Q: The target is pyruvate synthase from unclassified Candidatus Bathyarchaeota, possibly a single domain: MIEIRFHGMGGQGAVMGALILAEAAFSEGKYAQKIPMYGGARRGGDVTVFLRLDNKPIRRTCGIYEPDSVIVLDPTLKKQPFVRAGLKKGGTAIINDENKPEDIDLGVKLGKVATLDATGISAEVFGVRAIPIVNTPMLGAVAKATGWVKLESLAEPIKHQLPGKVGELNIKACRRGWEAVKEA

The starting minibinder is: MRRRDEDEDEIDEMYRRMDRLRDEDERILELFRRGDRDPAKKLRKLPPGMKIVFEEHDGEAQLYIYFR

In silico complex, binder last:
């Protein structure tokens, strides 16, 4: 069982990103449990989403307070106490940040740190936005860095959530995230 | 100009879709707290394999989205 906590700001697509990853894992014969965040602001406030993945049915029914992995959609959040809270020693962090993964310090020894400039990819694909769309390039990075799902398995869930031209742009952004991610 | 406006409309719809998805989750939970035991049925067609389950944990209702 892999316990994942997504962190982002409202409008960055953390809820949809977690759902897309869950659908991709399910398409590969895995099981997923998404616990939507409650009480956070959807416009400019912090957003937290819980996701479990496993090769067998998931029966755990509590929040994720000691995650194996954190996925941080906004670079301003990486130093916040609630992002690091309960993150296991030897865990994984995948962060939207221009800096090298070696320069990331979350106050706990991690087994894997991955970074990418998902904001830059978003600007290239969608144009510069006040709230950058970063969920799909982040998922490309997740697929590369962790192998939890194949890159190819993300395409259909993206089209399901975002039909038409927007879906194709998000598939492109996802592939660019897969290509750009740096690991340590 | 016309192509720019059409591209902006499509991107704006993407933001609205993301907001709508989050709002649906919050509304589903609110309906459950008010006593509705199948609130997801009122809000959207679920994709194949997706199930929405409510469980009470430590006195608080929690929404779970399963792929089974």

A: All structures and binding effects here are predicted from modelled interfaces, not measured.

Q: Would ordering P47R give me a better binder than I have now?

A: Yes, a better binder is predicted, and it becomes the running best. Proline only rests against target H160. Arginine hydrogen-bonds to it and forms salt bridges with target E23 and E156, so positive charge probably suits this acidic patch.

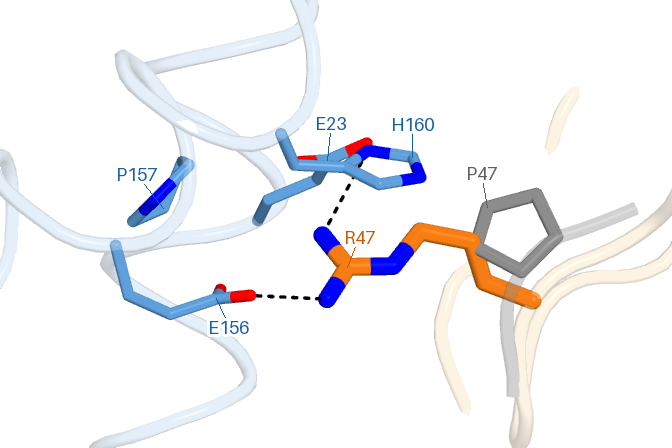
P47R near target E23, E156 and H160, with the old side chain gray, the new orange and target residues blue. Only one of the repeated predictions is pictured each time, with dashes for its possible hydrogen bonds; the discussion ignores those that don't recur across predictions.

Q: Hypothetically, would I11D+M18W+R22W make binding worse or better?

A: Far worse, by prediction, with no reliable bound arrangement. Aspartate may disrupt I11's packing against target F126, and the tryptophans may not fit where M18 met target M16 and I133 and R22 bonded to target A41's backbone.

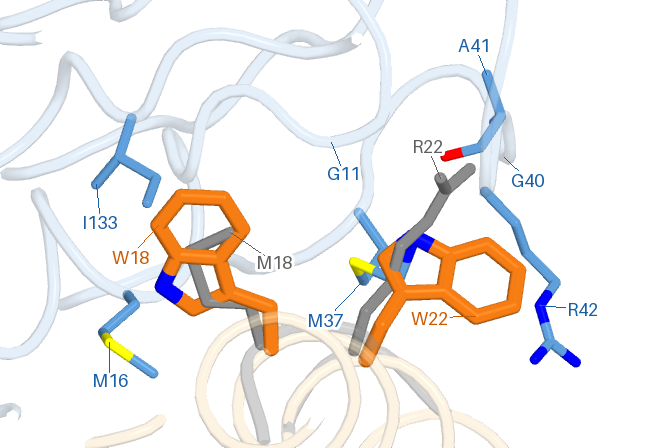
M18W and R22W near target M16, A41 and I133.

Q: Does the I11V+D25E+Y64V variant retain less affinity than the running best?

A: No, it is predicted to hold more, and all three replacements stay. V11 still meets target F126 and R129. The longer E25 keeps the salt bridge to target K34 and adds a hydrogen bond to Y38. V64 loses target T61 but retains Q33 and I35. No replacement can be credited alone.

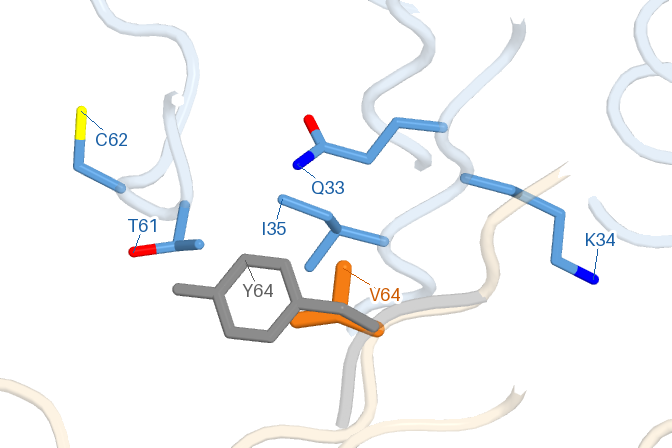
Y64V near target Q33, I35 and T61.

Q: Would L29I hurt the binder's grip?

A: Yes, it is expected to weaken binding. Both side chains only graze target Y38, so the contacts don't explain it. Isoleucine's branching near the backbone may suit the helix less.

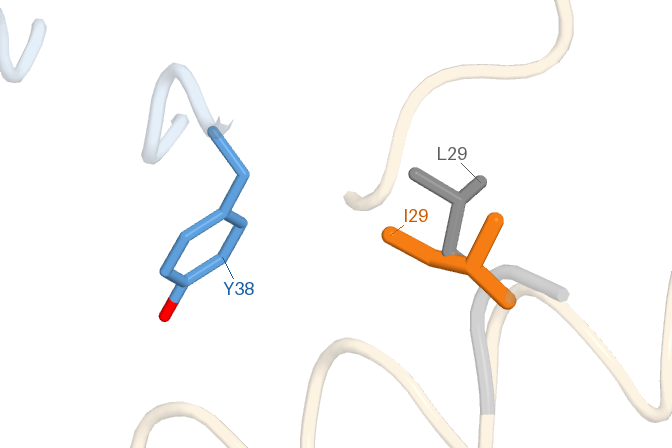
L29I near target Y38.

Q: Suppose Y15K+L21I+R22K were introduced. What would happen to binding?

A: Little change is predicted, so the running best stands. The helix loses hydrogen bonds to the target backbone at I131 and G40, and packing against V15 and L19. A new salt bridge from binder D12 to target R129 may compensate.

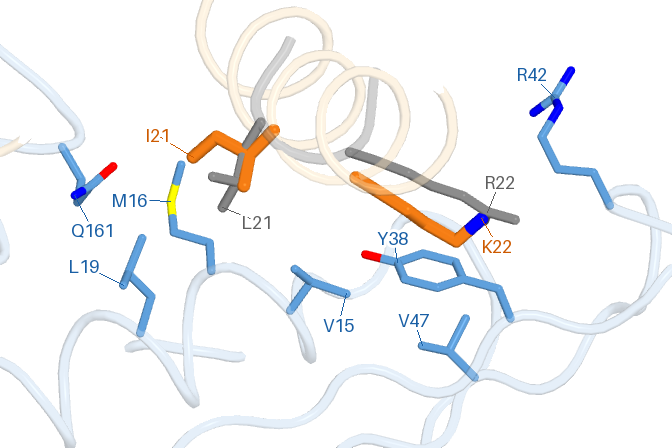
R22K and L21I near target V15, M16, L19 and Y38.

Q: Would ordering D7Y+R22E+I65Q give me a better binder?

A: No, a worse one is predicted. Y7 reaches target K165 and L169, E22 turns repulsion from target R42 into a salt bridge, and Q65 adds a hydrogen bond to target K34. These apparent gains leave the decline unexplained.

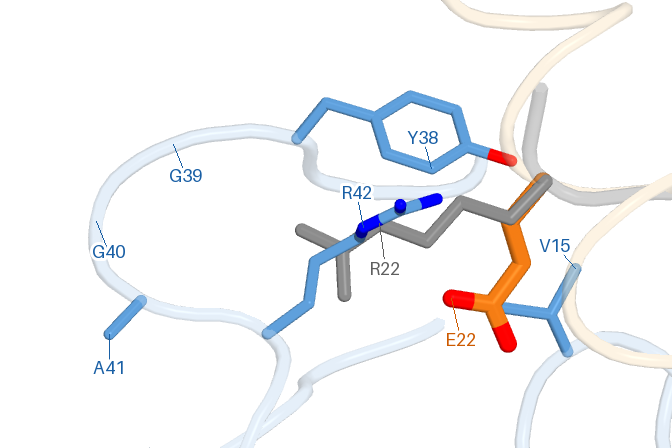
R22E near target V15, Y38 and R42.

Q: Would E8L+R22M+L63I make binding worse or better?

A: Far worse in the model. L8, in a loop, finds no lasting partner, M22 loses the hydrogen bond to target G40, and I63, on a strand, only brushes target P36, where leucine packed. Either loss could contribute.

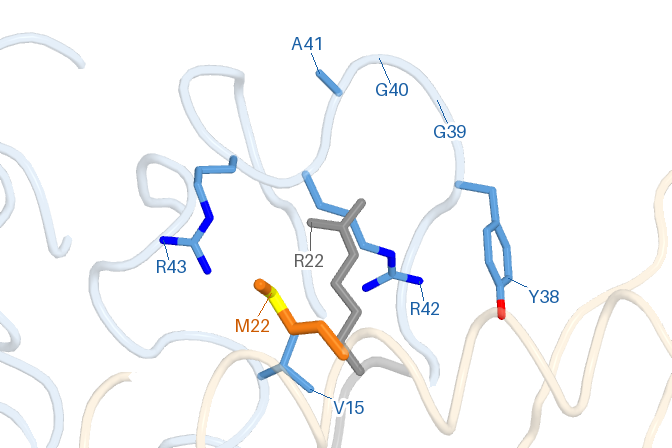
R22M near target V15, G40 and R42.

Q: Does the E10D+M14Q+R17I+R68E variant retain less affinity?

A: No, its computed affinity rises, making it the running best. Q14 gives up target F126 but sits among I133, L162 and V166 and hydrogen-bonds to N170, plausibly satisfying a polar group amid hydrophobic ones. I17 keeps target L162, while D10 and E68 preserve their predecessors' contacts. The gain belongs to the set.

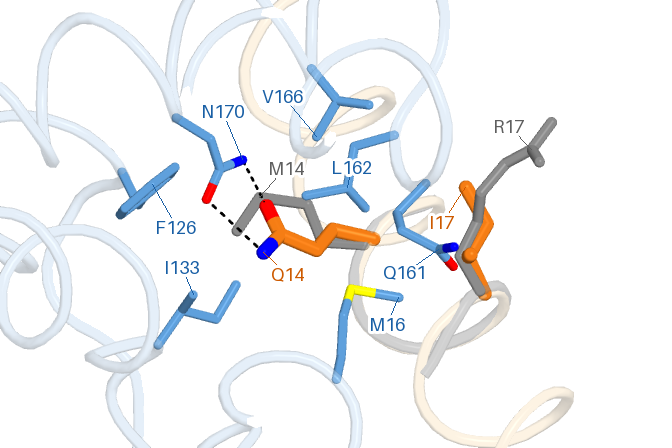
M14Q and R17I near target I133, L162, V166 and N170.

Q: Would E13W+Y15E+L63V hurt the grip?

A: Yes, predicted binding weakens sharply. W13 gains target V166, but E15 trades tyrosine's hydrogen bond to target I131's backbone for a salt bridge with R129, and the shorter V63 scarcely reaches target P36.

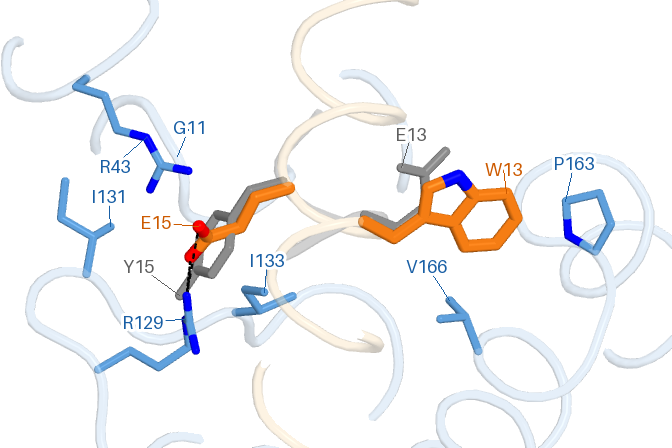
Y15E and E13W near target R129, I131 and V166.

Q: Suppose E6D+Y15S+E26D+G49A went in. What would happen?

A: Binding is expected to weaken greatly. The shorter side chains seem to lack reach: D6 loses the salt bridge to target K165, S15 the hydrogen bond to target I131, and D26 the packing against target Y38. Position 49 barely participates either way.

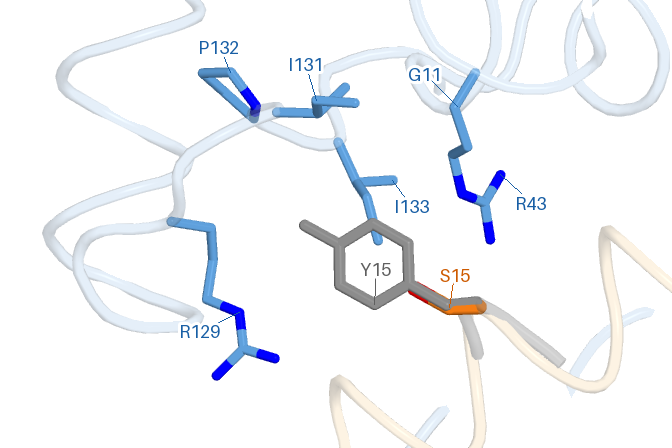
Y15S near target R129, I131 and I133.

Q: Would ordering E26R+I65T+Y66R give me a better binder?

A: No, an equivalent one is predicted, and it isn't kept. R26 still lies against target Y38, and T65 preserves the backbone pairing with target K34. R66 loses tyrosine's hydrogen bond to target Q33, suggesting that bond is dispensable.

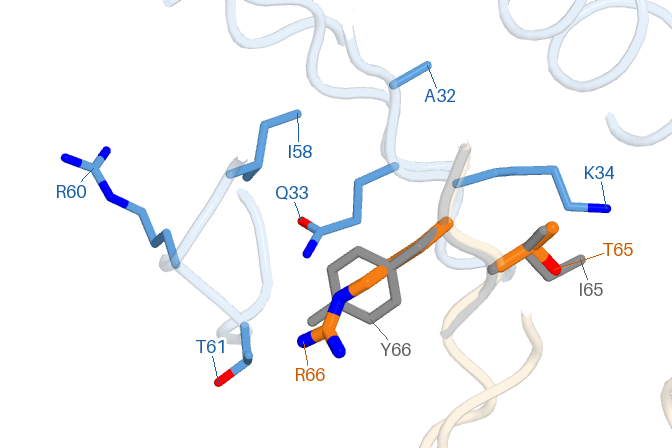
Y66R and I65T near target Q33, K34 and T61.

Q: Hypothetically, would H57F+Q62F+F67Y make binding worse or better?

A: Neither, by prediction, so the running best stands. F57 exchanges a hydrogen bond to target T61 for broader packing, and F62 adds target M37. Y67 keeps phenylalanine's place among target L19, A22 and F26 and hydrogen-bonds to E23. The extra contacts bring no net benefit.

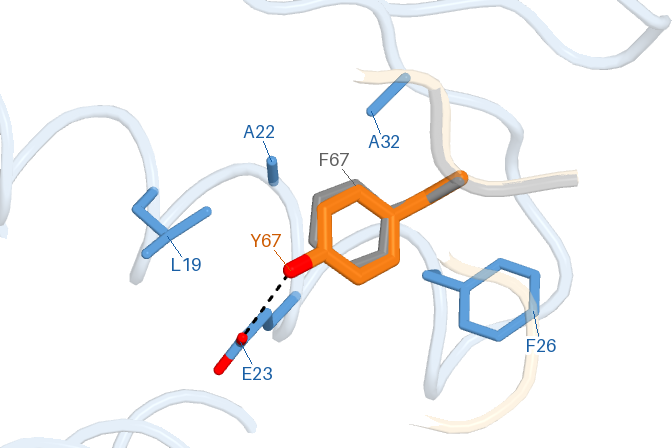
F67Y near target L19, A22, E23 and F26.

Q: Does the V64Q+Y66D+F67R variant retain less affinity?

A: Yes, far less in the model. Q64 loses target I35, D66 loses target Q33, and R67 loses target L19, A22 and the backbone pairing with A32. Putting charge at that hydrophobic site may dislodge the strand, though F67R isn't isolated.

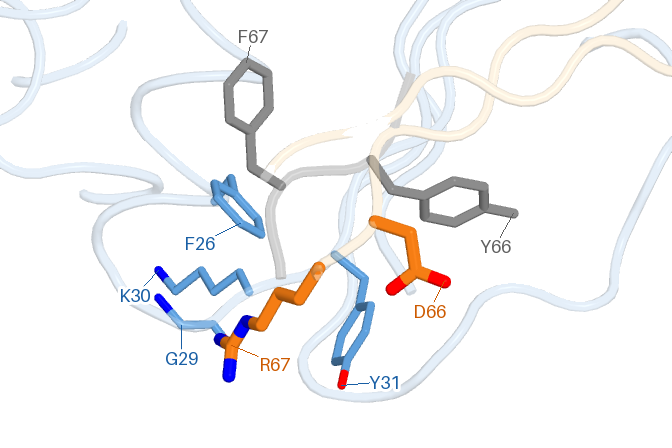
F67R and Y66D near target F26 and G29, with the old binder laid onto the new pose.

Q: Would E13W+R22E+Y66R hurt the grip?

A: No, it is predicted to improve it, and this becomes the running best. Where E13 had no stable contact, tryptophan covers target P163 and V166, plausibly burying hydrophobic surface. E22 adds target V15, while R66 loosens from target Q33. Each replacement also appears in an earlier variant that brings no gain, so the combination seems to matter.

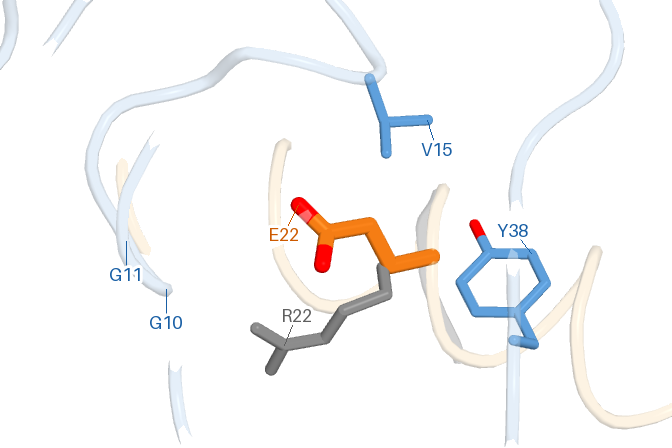
R22E near target V15 and Y38.

Q: Suppose D10L+Q14V+Y15H+L63Y were introduced. What then?

A: Computed binding drops steeply. L10 adds target V166, H15 keeps the bond to target I131, and Y63 still meets target P36. V14 cannot hydrogen-bond to target N170, which may matter, as might the extra bulk at binder position 63.

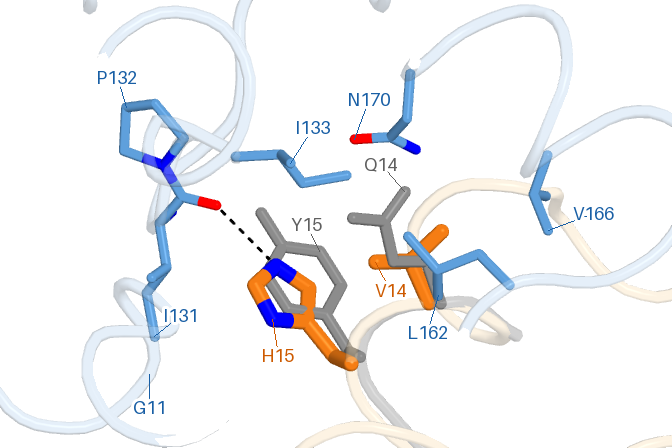
Q14V and Y15H near target I131, I133 and N170.

Q: Would ordering Y15E+E26R+L63V give me a better binder?

A: No, a worse one is predicted. R26 and V63 keep target Y38 and P36, respectively. E15 again swaps the bond to target I131 for a salt bridge with R129, while binder D9 loses its own bridge there, perhaps cancelling that gain.

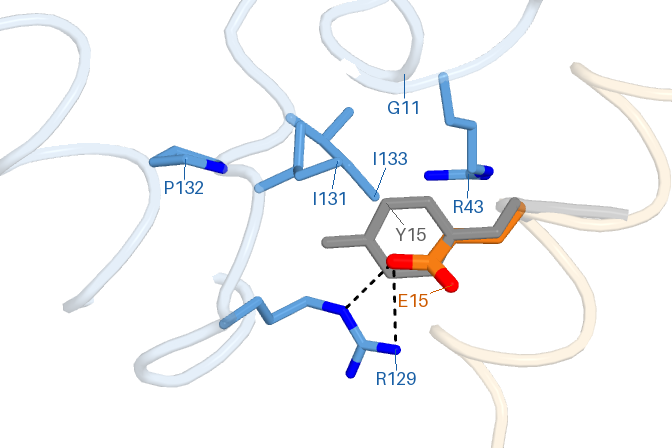
Y15E near target R129, I131 and I133.

Q: Which design comes out best?

A: The one carrying E10D+I11V+E13W+M14Q+R17I+R22E+D25E+P47R+Y64V+Y66R+R68E, predicted to bind far better than the start: MRRRDEDEDDVDWQYRIMDRLEDEEERILELFRRGDRDPAKKLRKLRPGMKIVFEEHDGEAQLVIRFE

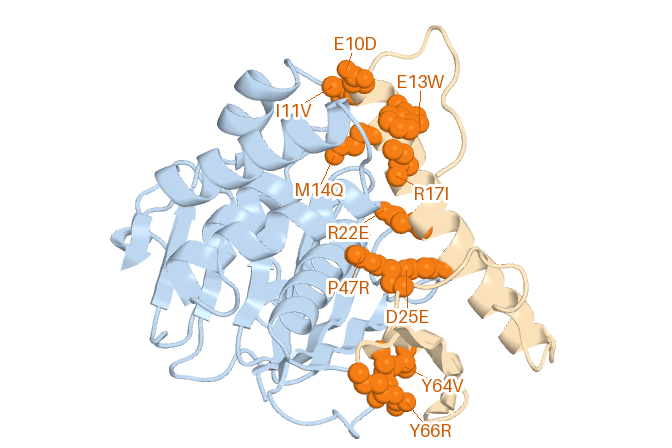
The final complex, target pale blue and binder pale orange, with changed side chains as orange spheres.

Q: What does this target want from a binder?

A: The predictions favor a helix with hydrophobic V11, W13, I17, M18 and L21 against target F126, P163, L162 and M16. Among them, they favor well-placed polar groups: binder Q14 to target N170, Y15 to target I131's backbone, and E25 to target K34 and Y38. Alongside, they favor a strand pairing with target A32 and K34, with leucine at 63 and an aromatic ring at 67. Arginine at 47, facing target E23, is the only individually isolated gain.

They disfavor isoleucine at binder position 29 and, judging only from combined replacements, charge at 11 or 67, tryptophans at 18 and 22, small or acidic residues at 15, and replacing L63.